Substitutions in a minibinder against a nuclear transport factor 2 family protein

The starting design was a 93-residue minibinder set against a nuclear transport factor 2 family protein from Actinomycetota, possibly a single domain of it. All structures and binding outcomes described here came from prediction, not from experiment.

Target sequence: MEEEIIASYIGFWDARFAANSGTPNPDDPALREVATGEQLETVINETRANLEQGLAFRPADDPANIQQVTVIEVDGDRAVVQECVVTDGVIVRRDSGQIVNDEVATHNVRGELLLVDGVWRVSLARLVQRWEGVAGCALAS

Starting binder sequence: SVFKPKYFLTVAEFYLDEEEKKKIREFKEKLSDEEFVKELVKRYQSYLDVELDVEKVEIVNKKVEKGKRGGIVTKYEVKIGDDYLVLYVVQKR

Co-folded model of the target and the binder:
């Protein structure tokens, strides 16, 4: 159960990255498979903005790629996770590949998931704290 | 039974200046794993805005993996008193 929740949470971020890679696609059906509620609205709006602004995601050249996810609570069809992630994505202009943003940061993120039709989907991801560069997180108890 | 960390730290060599990078590598070569982890926690715990009792560090588990895009990622699961910490050390190649 906790392993499935963690996998679904990580799957959301992977799907978000894919939807915003190359030509961002706000209609990517994978987004609806991994997100619901407020988070689905947020990721669609983000993806649409990237498309309209001529931006795309690509992987970083340096392998920071550290994502730690811990299940904090499971209550029936609702779950809460905490994520400590070193963000390693790069935002580029789609036409040229020119780097717009390559900041490396460490994010403490509170994630909420709902079990919908037997599938855990991310309903909220809220940035709790951010550090510039590579750092760490302390869980809020 | 489930490891539930309260703290997460990452030390990535490519964000350290060359002098600090050499020092971390020297520590890894000369120190035991436990001494190495104590030294890293001592040096980088300020990222957590806490002061941990590094003398109570106890390694629960160590795993070395290749990173997704190359490099070496060493994961330490660490007990410090009643609290748990995960330390990642990321090195190129």
């Amino acid at each position: 159960m906790e392993e499935e929740i963690i996998a679904s949470y990580i799957g959301f971020w992977d799907a978000r990255f894919a939807a915003n890679s190359g030509t961002p696609n706000p209609d990517d059906p994978a987004l609806r498979e991994v997100a619901t509620g407020e988070q689905l609205e947020t990721v669609i709006n983000e993806t649409r903005a990237n498309l309209e602004q001529g931006l795309a995601f690509r992987p970083a050249d340096d392998p920071a790629n550290i994502q730690q996810v811990t299940v904090i609570e499971v209550d029936g069809d609702r779950a809460v996770v905490q994520e400590c992630v070193v963000t390693d994505g790069v935002i580029v202009r789609r036409d040229s590949g020119q780097i717009v943003n390559d900041e490396v940061a460490t994010h403490n993120v509170r994630g909420e998931l709902l079990l919908v039709d037997g599938v855990w989907r991310v309903s909220l991801a809220r940035l709790v704290q951010r550090w510039e560069g590579v750092a760490g997180c302390a869980l809020a108890s | 039974s489930v490891f539930k960390p309260k703290y997460f730290l990452t030390v990535a060599e490519f964000y350290l200046d060359e002098e600090e990078k050499k020092k971390i590598r020297e520590f890894k070569e000369k120190l035991s794993d436990e001494e190495f982890v104590k030294e890293l926690v001592k040096r980088y715990q300020s990222y957590l805005d806490v002061e941990l009792d590094v003398e109570k560090v106890e390694i629960v588990n160590k795993k070395v993996e290749k990173g997704k895009r190359g490099g070496i990622v060493t994961k330490y699961e660490v007990k410090i008193g009643d609290d748990y910490l995960v330390l990642y050390v990321v090195q190129k190649r």

The binder laid its first strand along the target's C-terminal stretch, with K6, F8 and T10 making backbone hydrogen bonds to target L139, C137 and A135. The F8 ring sat among target Q68, C84, C137 and L139. From the binder's second helix, Y47 and L48 covered target A135 to C137, while Y88 and V90 of its fourth strand met target I66. Salt bridges joined binder K4, R69 and K92 to target E2, D88 and D62, respectively.

Each variant was compared with the reference, the best design up to that point. Substitutions always refer to the binder.

1. K75S was predicted to weaken binding. The lysine, in the third strand, had only grazed target Q68, yet with serine the binder could not be placed reliably. So faint a contact did not explain the result, and the starting design remained the reference.

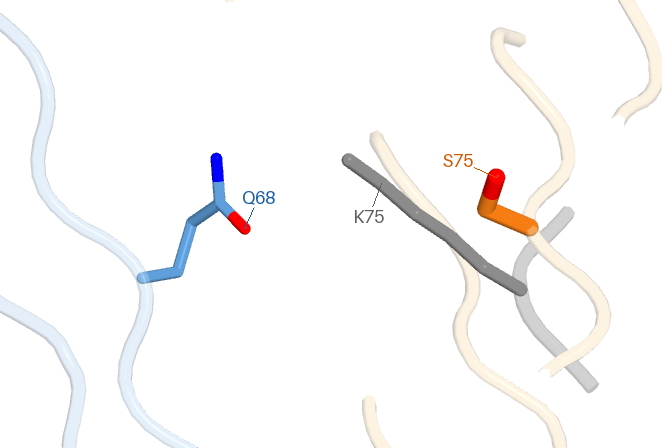
K75S near target Q68, with the old side chain gray, the new one orange and target residues blue, as in all the close-ups. These views use one predicted model apiece and draw its polar contacts as dashes; the text follows the consensus of the predictions, so the two can differ.

2. A12I was predicted to strengthen binding greatly and became the reference. In the first strand, alanine had touched target V134; isoleucine reached V104, A105 and G133 and made a backbone hydrogen bond to G133. The binder resettled, bringing its P5 against target Q68 and its F8 against I66. Binder T10 traded contact with V134 for a hydrogen bond to T106, and K4 lost its links to target E2 and V71. The larger, β-branched side chain probably both filled a nonpolar patch and favored extended strand pairing.

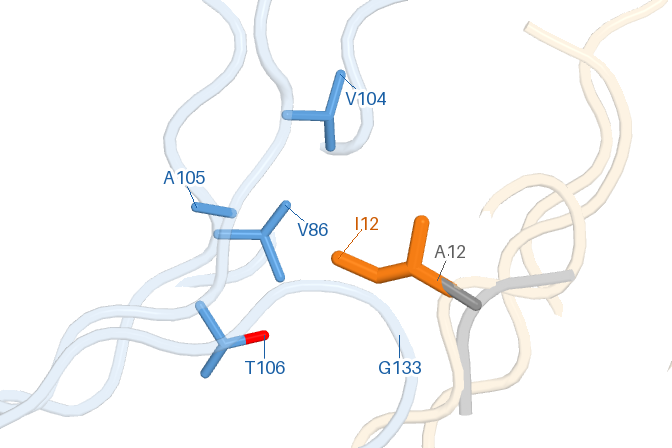
A12I among target V86, V104, A105, T106 and G133, with the old binder superposed on the new pose.

3. Y44I was expected to hurt badly. Both residues touched target V134 from the second helix, but binder Y47 lost target A135 and binder R69 lost its packing against D62. Isoleucine, shorter and less suited to a helix, may have failed to hold this part of the binder in place.

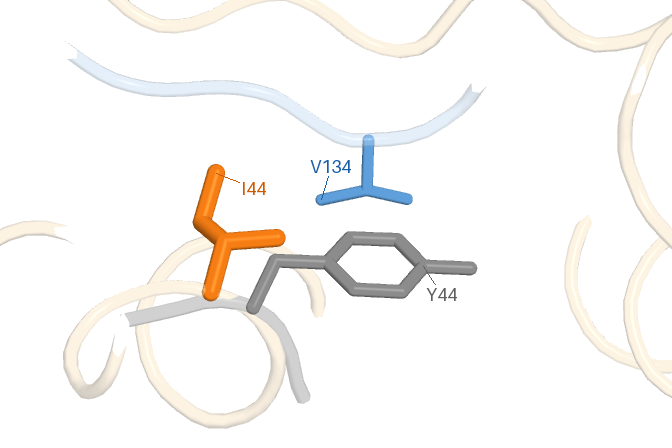
Y44I beside target V134.

4. With K6M+F8Y, predicted binding was sharply reduced, and no dependable arrangement of the complex emerged. K6 had bonded to target L139 through its backbone, which methionine could also offer. F8 had been surrounded by target I66, Q68, C84, C137 and L139, where an added hydroxyl might be hard to accommodate. That made F8Y the likelier cause, though the two were not separated.

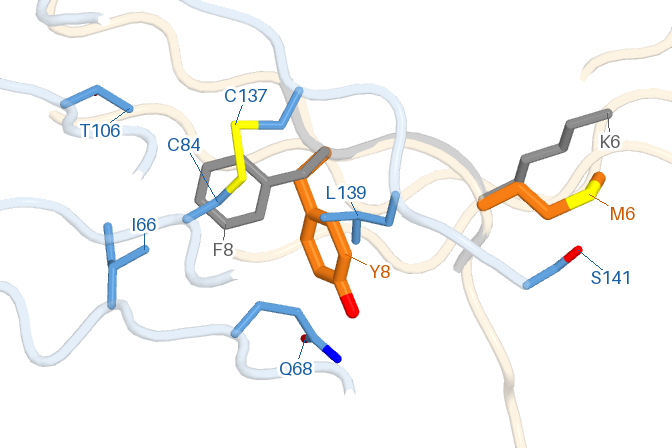
K6M+F8Y superposed on the reference pose, near target I66, Q68, C84, C137, L139 and S141.

5. F8I was predicted to be very harmful, leaving the binder's position uncertain. Isoleucine kept the site hydrophobic, so hydrophobicity alone was apparently not enough. The pocket between target I66, C84 and L139 seemed to need the reach and flat face of the phenyl ring.

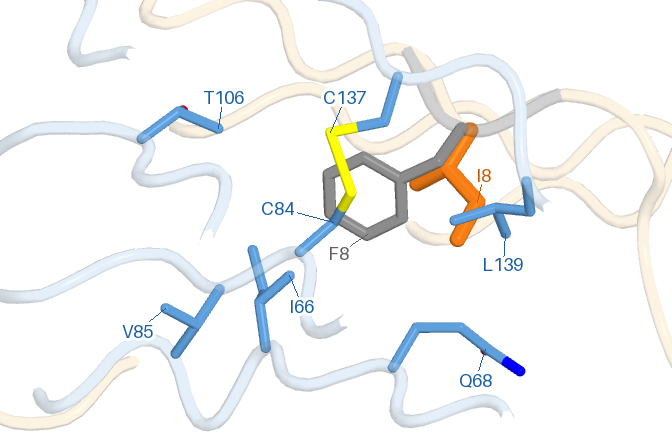
F8I superposed on the reference pose, among target I66, Q68, C84, C137 and L139.

6. I12P+R93Q was predicted to weaken binding severely and gave no trustworthy complex. Proline lacks the amide hydrogen used in strand pairing, so it could have disrupted the bond to target G133 as well as the packing against V104 and A105. Glutamine could not keep the salt bridge from the binder's terminal R93 to target D102. Either change may have contributed.

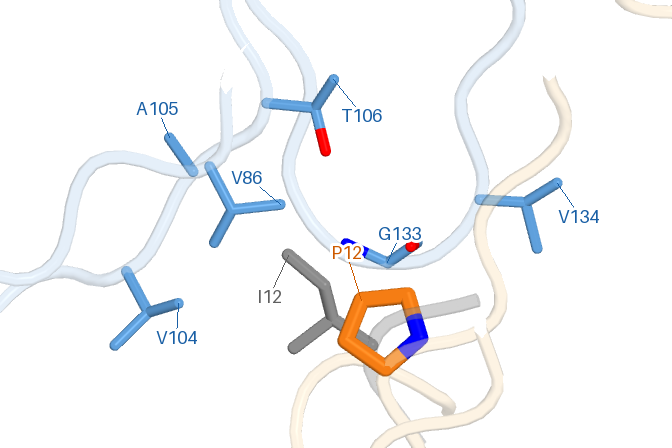
I12P superposed on the reference pose, near target V104, A105, G133 and V134.

7. V11N left predicted binding essentially unchanged and was not kept. Valine had only brushed target G133 and V134, and asparagine made no consistent contact. The binder moved, and its K4 regained target E2 and V71 and touched T70. Meanwhile binder Y7 left target A138, and T10 lost its hydrogen bonds to T106 and A135. These gains and losses may have cancelled.

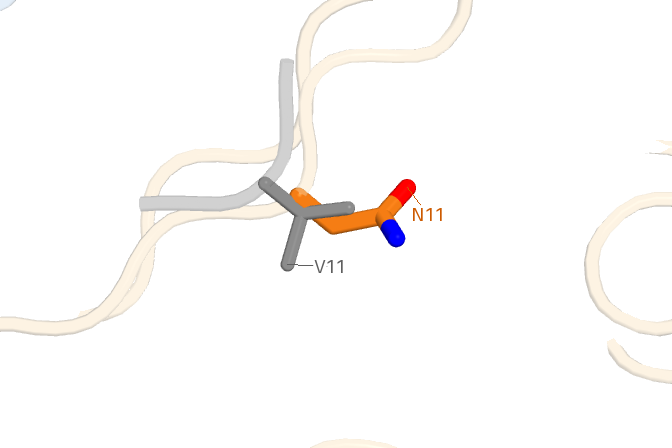
V11N with the old binder superposed on the new pose and no target residue close enough to be drawn.

8. F8H+V11M was expected to hurt greatly, and the binder found no convincing placement. Histidine put a smaller, polar ring where phenylalanine had met target I66, C84 and L139. Since position 11 had little contact and had tolerated asparagine, F8H was the stronger suspect, although an effect of methionine could not be excluded.

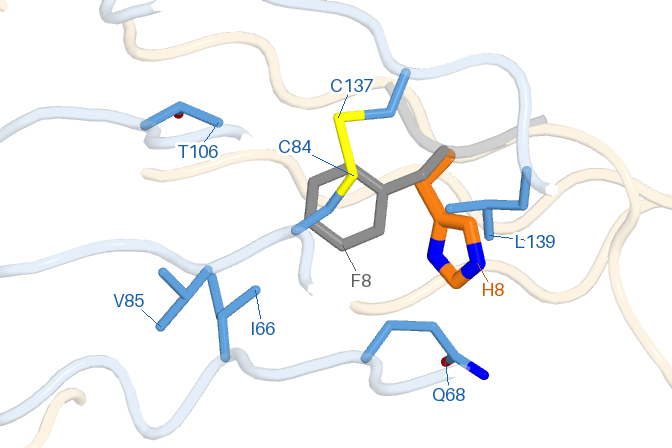
F8H superposed on the reference pose, among target I66, Q68, C84, C137 and L139.

9. R69K+G71L was predicted to be helpful, and both substitutions passed into the new reference. At loop position 69, lysine kept arginine's packing and backbone hydrogen bond with target D62 but no longer touched D61. At position 71, in the third strand, leucine kept glycine's backbone bond to D62 and added side-chain packing against D62 and A64. Binder Y7 lost target A138. The added nonpolar surface was a plausible source of the gain, but neither substitution was tested alone.

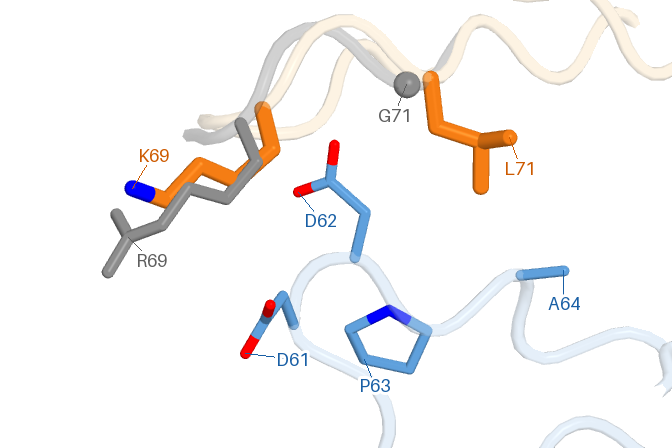
R69K+G71L beside target D61, D62, P63 and A64.

10. V73I was predicted to be harmless but brought no gain, so valine stayed. Both side chains rested against target A64 and I66 from the third strand, which suggested room for an extra carbon but nothing new for it to reach.

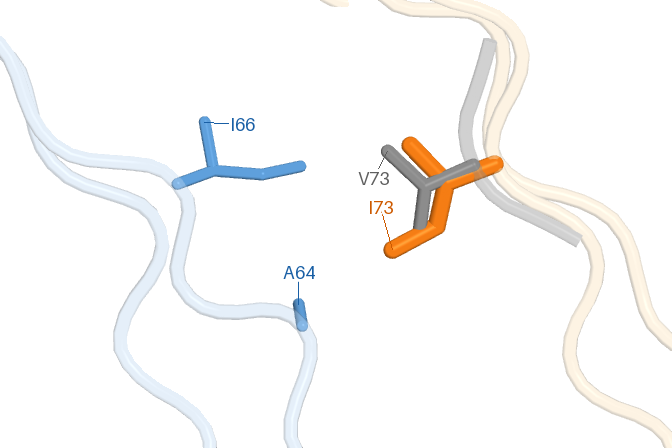
V73I against target A64 and I66.

11. Predicted binding was much reduced by Y44F+L71V. Phenylalanine still touched target V134 but lacked the tyrosine hydroxyl. Valine preserved the interactions with target D62 but fell short of A64. The lost reach, the missing hydroxyl or both could have been responsible.

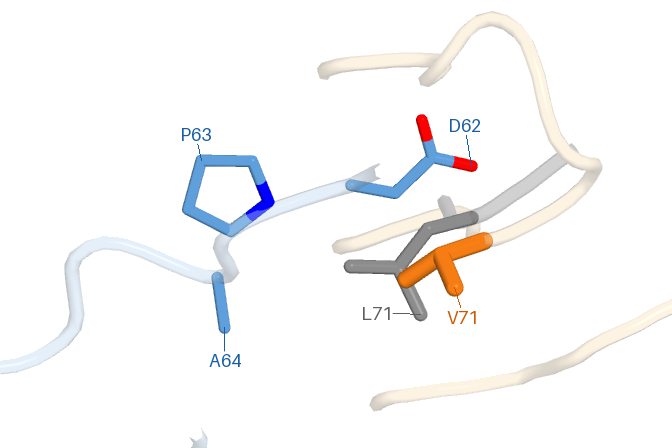
L71V beside target D62, P63 and A64.

12. Y44R was predicted to weaken binding drastically, with no well-defined complex. A flexible, charged side chain was presumably a poor partner for target V134. Together with Y44I, this suggested that the tyrosine supplied a shape or support that neither replacement could match.

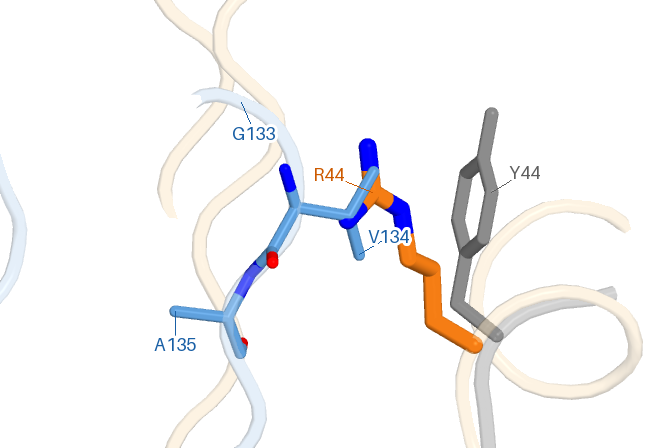
Y44R superposed on the reference pose, near target G133, V134 and A135.

13. L48R was expected to hurt substantially. Leucine had covered target G136 and C137 from the second helix. Arginine kept G136 and reached W131 but gave up C137, and neighboring binder Y47 lost target A135. A compact nonpolar side chain apparently suited this flat stretch better than a long, charged one.

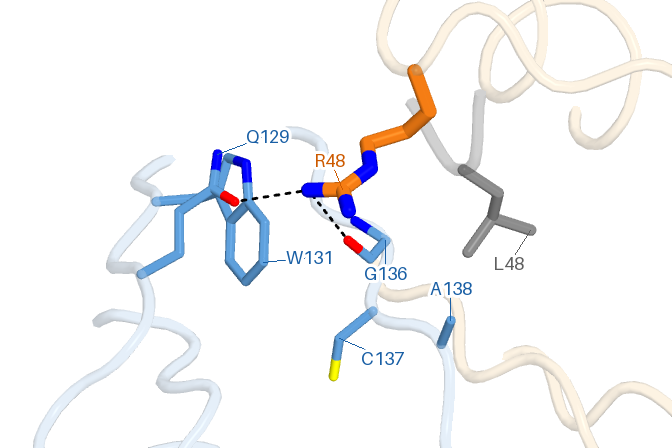
L48R among target Q129, W131, G136, C137 and A138.

14. V11I+L71N was predicted to be harmful. Isoleucine made firmer contact with target V134 than valine had. Asparagine kept the interactions with target D62 and added a hydrogen bond to its backbone, and binder K69 picked up D61, but the contact with A64 disappeared. As with L71V, losing A64 accompanied a poorer result, though again a second substitution clouded the cause.

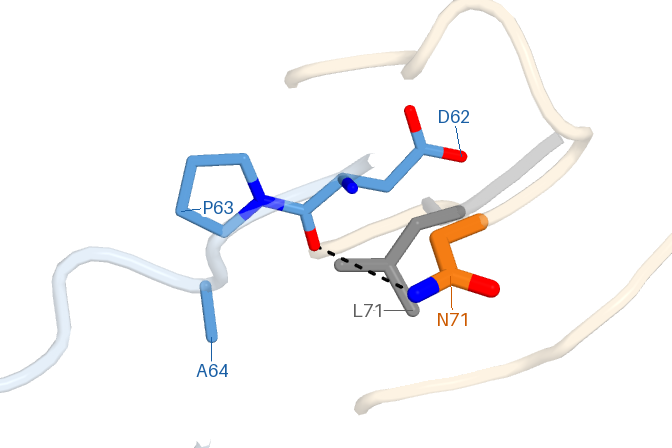
L71N beside target D62, P63 and A64.

15. Y7R was predicted to weaken binding greatly, and the binder could no longer be positioned with any certainty. This first-strand tyrosine had only skimmed target C137, so its contacts did not account for the loss. It may instead have helped support the strand carrying F8.

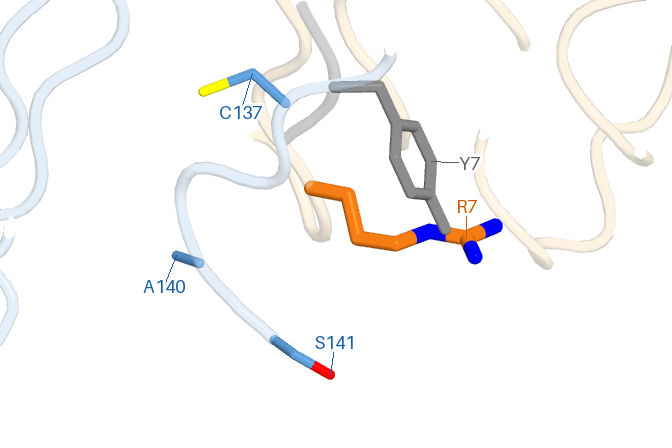
Y7R superposed on the reference pose, near target C137, A140 and S141.

16. With K69N, predicted binding was about the same, and the reference stood. Asparagine packed against target D61 instead of D62 while keeping the backbone hydrogen bond to D62. Even beside these acidic residues, a positive charge seemed dispensable, perhaps because the main chain did the work.

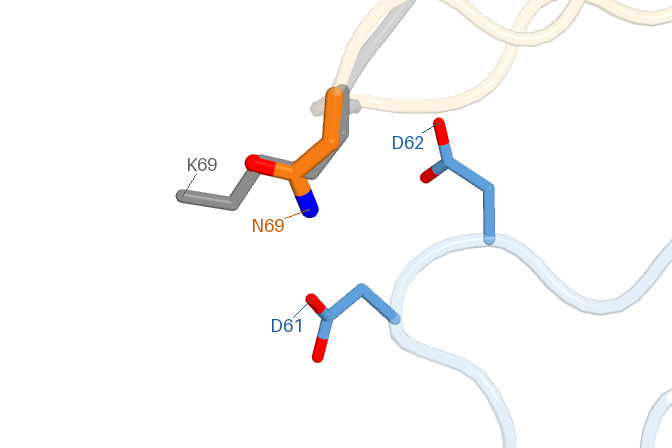
K69N beside target D61 and D62.

17. L9W+T10F was predicted to be strongly harmful. Tryptophan, like leucine, made only glancing contact near target A135 and G136. Phenylalanine kept the backbone bond to A135 and touched target I66, C84, V86, T106 and G136, but could not make threonine's hydrogen bond to T106. The binder shifted: its Y7 regained target A138, but P5 lost Q68, F8 lost I66, and I12 lost its backbone bond to G133. Added bulk at either position may have pushed the strand out of its seat.

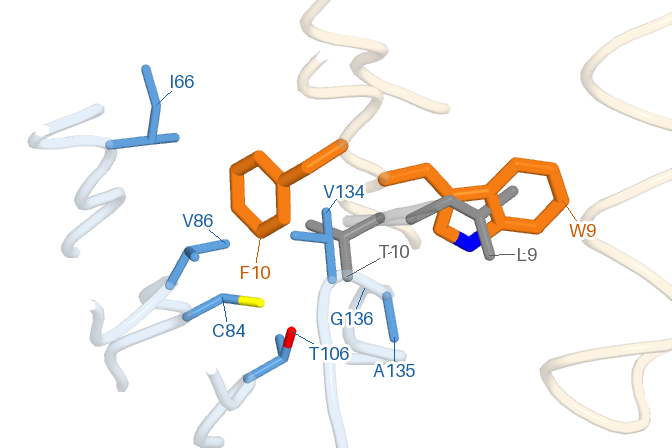
L9W+T10F near target I66, C84, V86, T106, A135 and G136.

The best design overall was variant 9, carrying A12I+R69K+G71L. It was predicted to bind far better than the start, and its interface was modelled with confidence.

Final binder sequence: SVFKPKYFLTVIEFYLDEEEKKKIREFKEKLSDEEFVKELVKRYQSYLDVELDVEKVEIVNKKVEKGKKGLIVTKYEVKIGDDYLVLYVVQKR

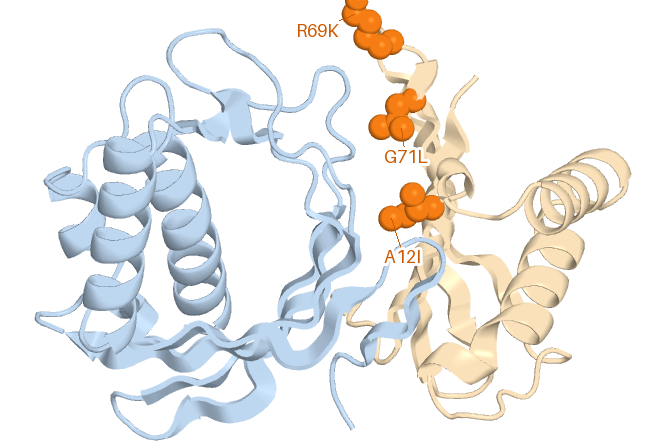
The final complex, with the target pale blue, the binder pale orange and the side chains that differ from the start as orange spheres.

For this target, the predictions favored a binder strand paired with the G133 to L139 stretch through the backbone of positions 6, 8, 10 and 12. They favored phenylalanine at 8 for the pocket around target I66, C84 and L139, and isoleucine at 12 against V104 and A105. The small, polar threonine at 10 appeared well matched to target T106. On the second helix, tyrosine at 44 and leucine at 48 were preferred, covering target V134 to C137 together with Y47. A further patch used the backbone of binder residues 68 to 71 to hold target D62, seemingly aided by a nonpolar side chain at 71 long enough to reach A64.

Binder positions 11, 69 and 73 each tolerated a substitution. The predictions argued against arginine at 7, 44 or 48, isoleucine at 8 or 44, and serine in place of K75. Less certainly, because these came in pairs, they disfavored polar rings at 8, proline at 12, bulky aromatics at 9 and 10, and valine or asparagine at 71.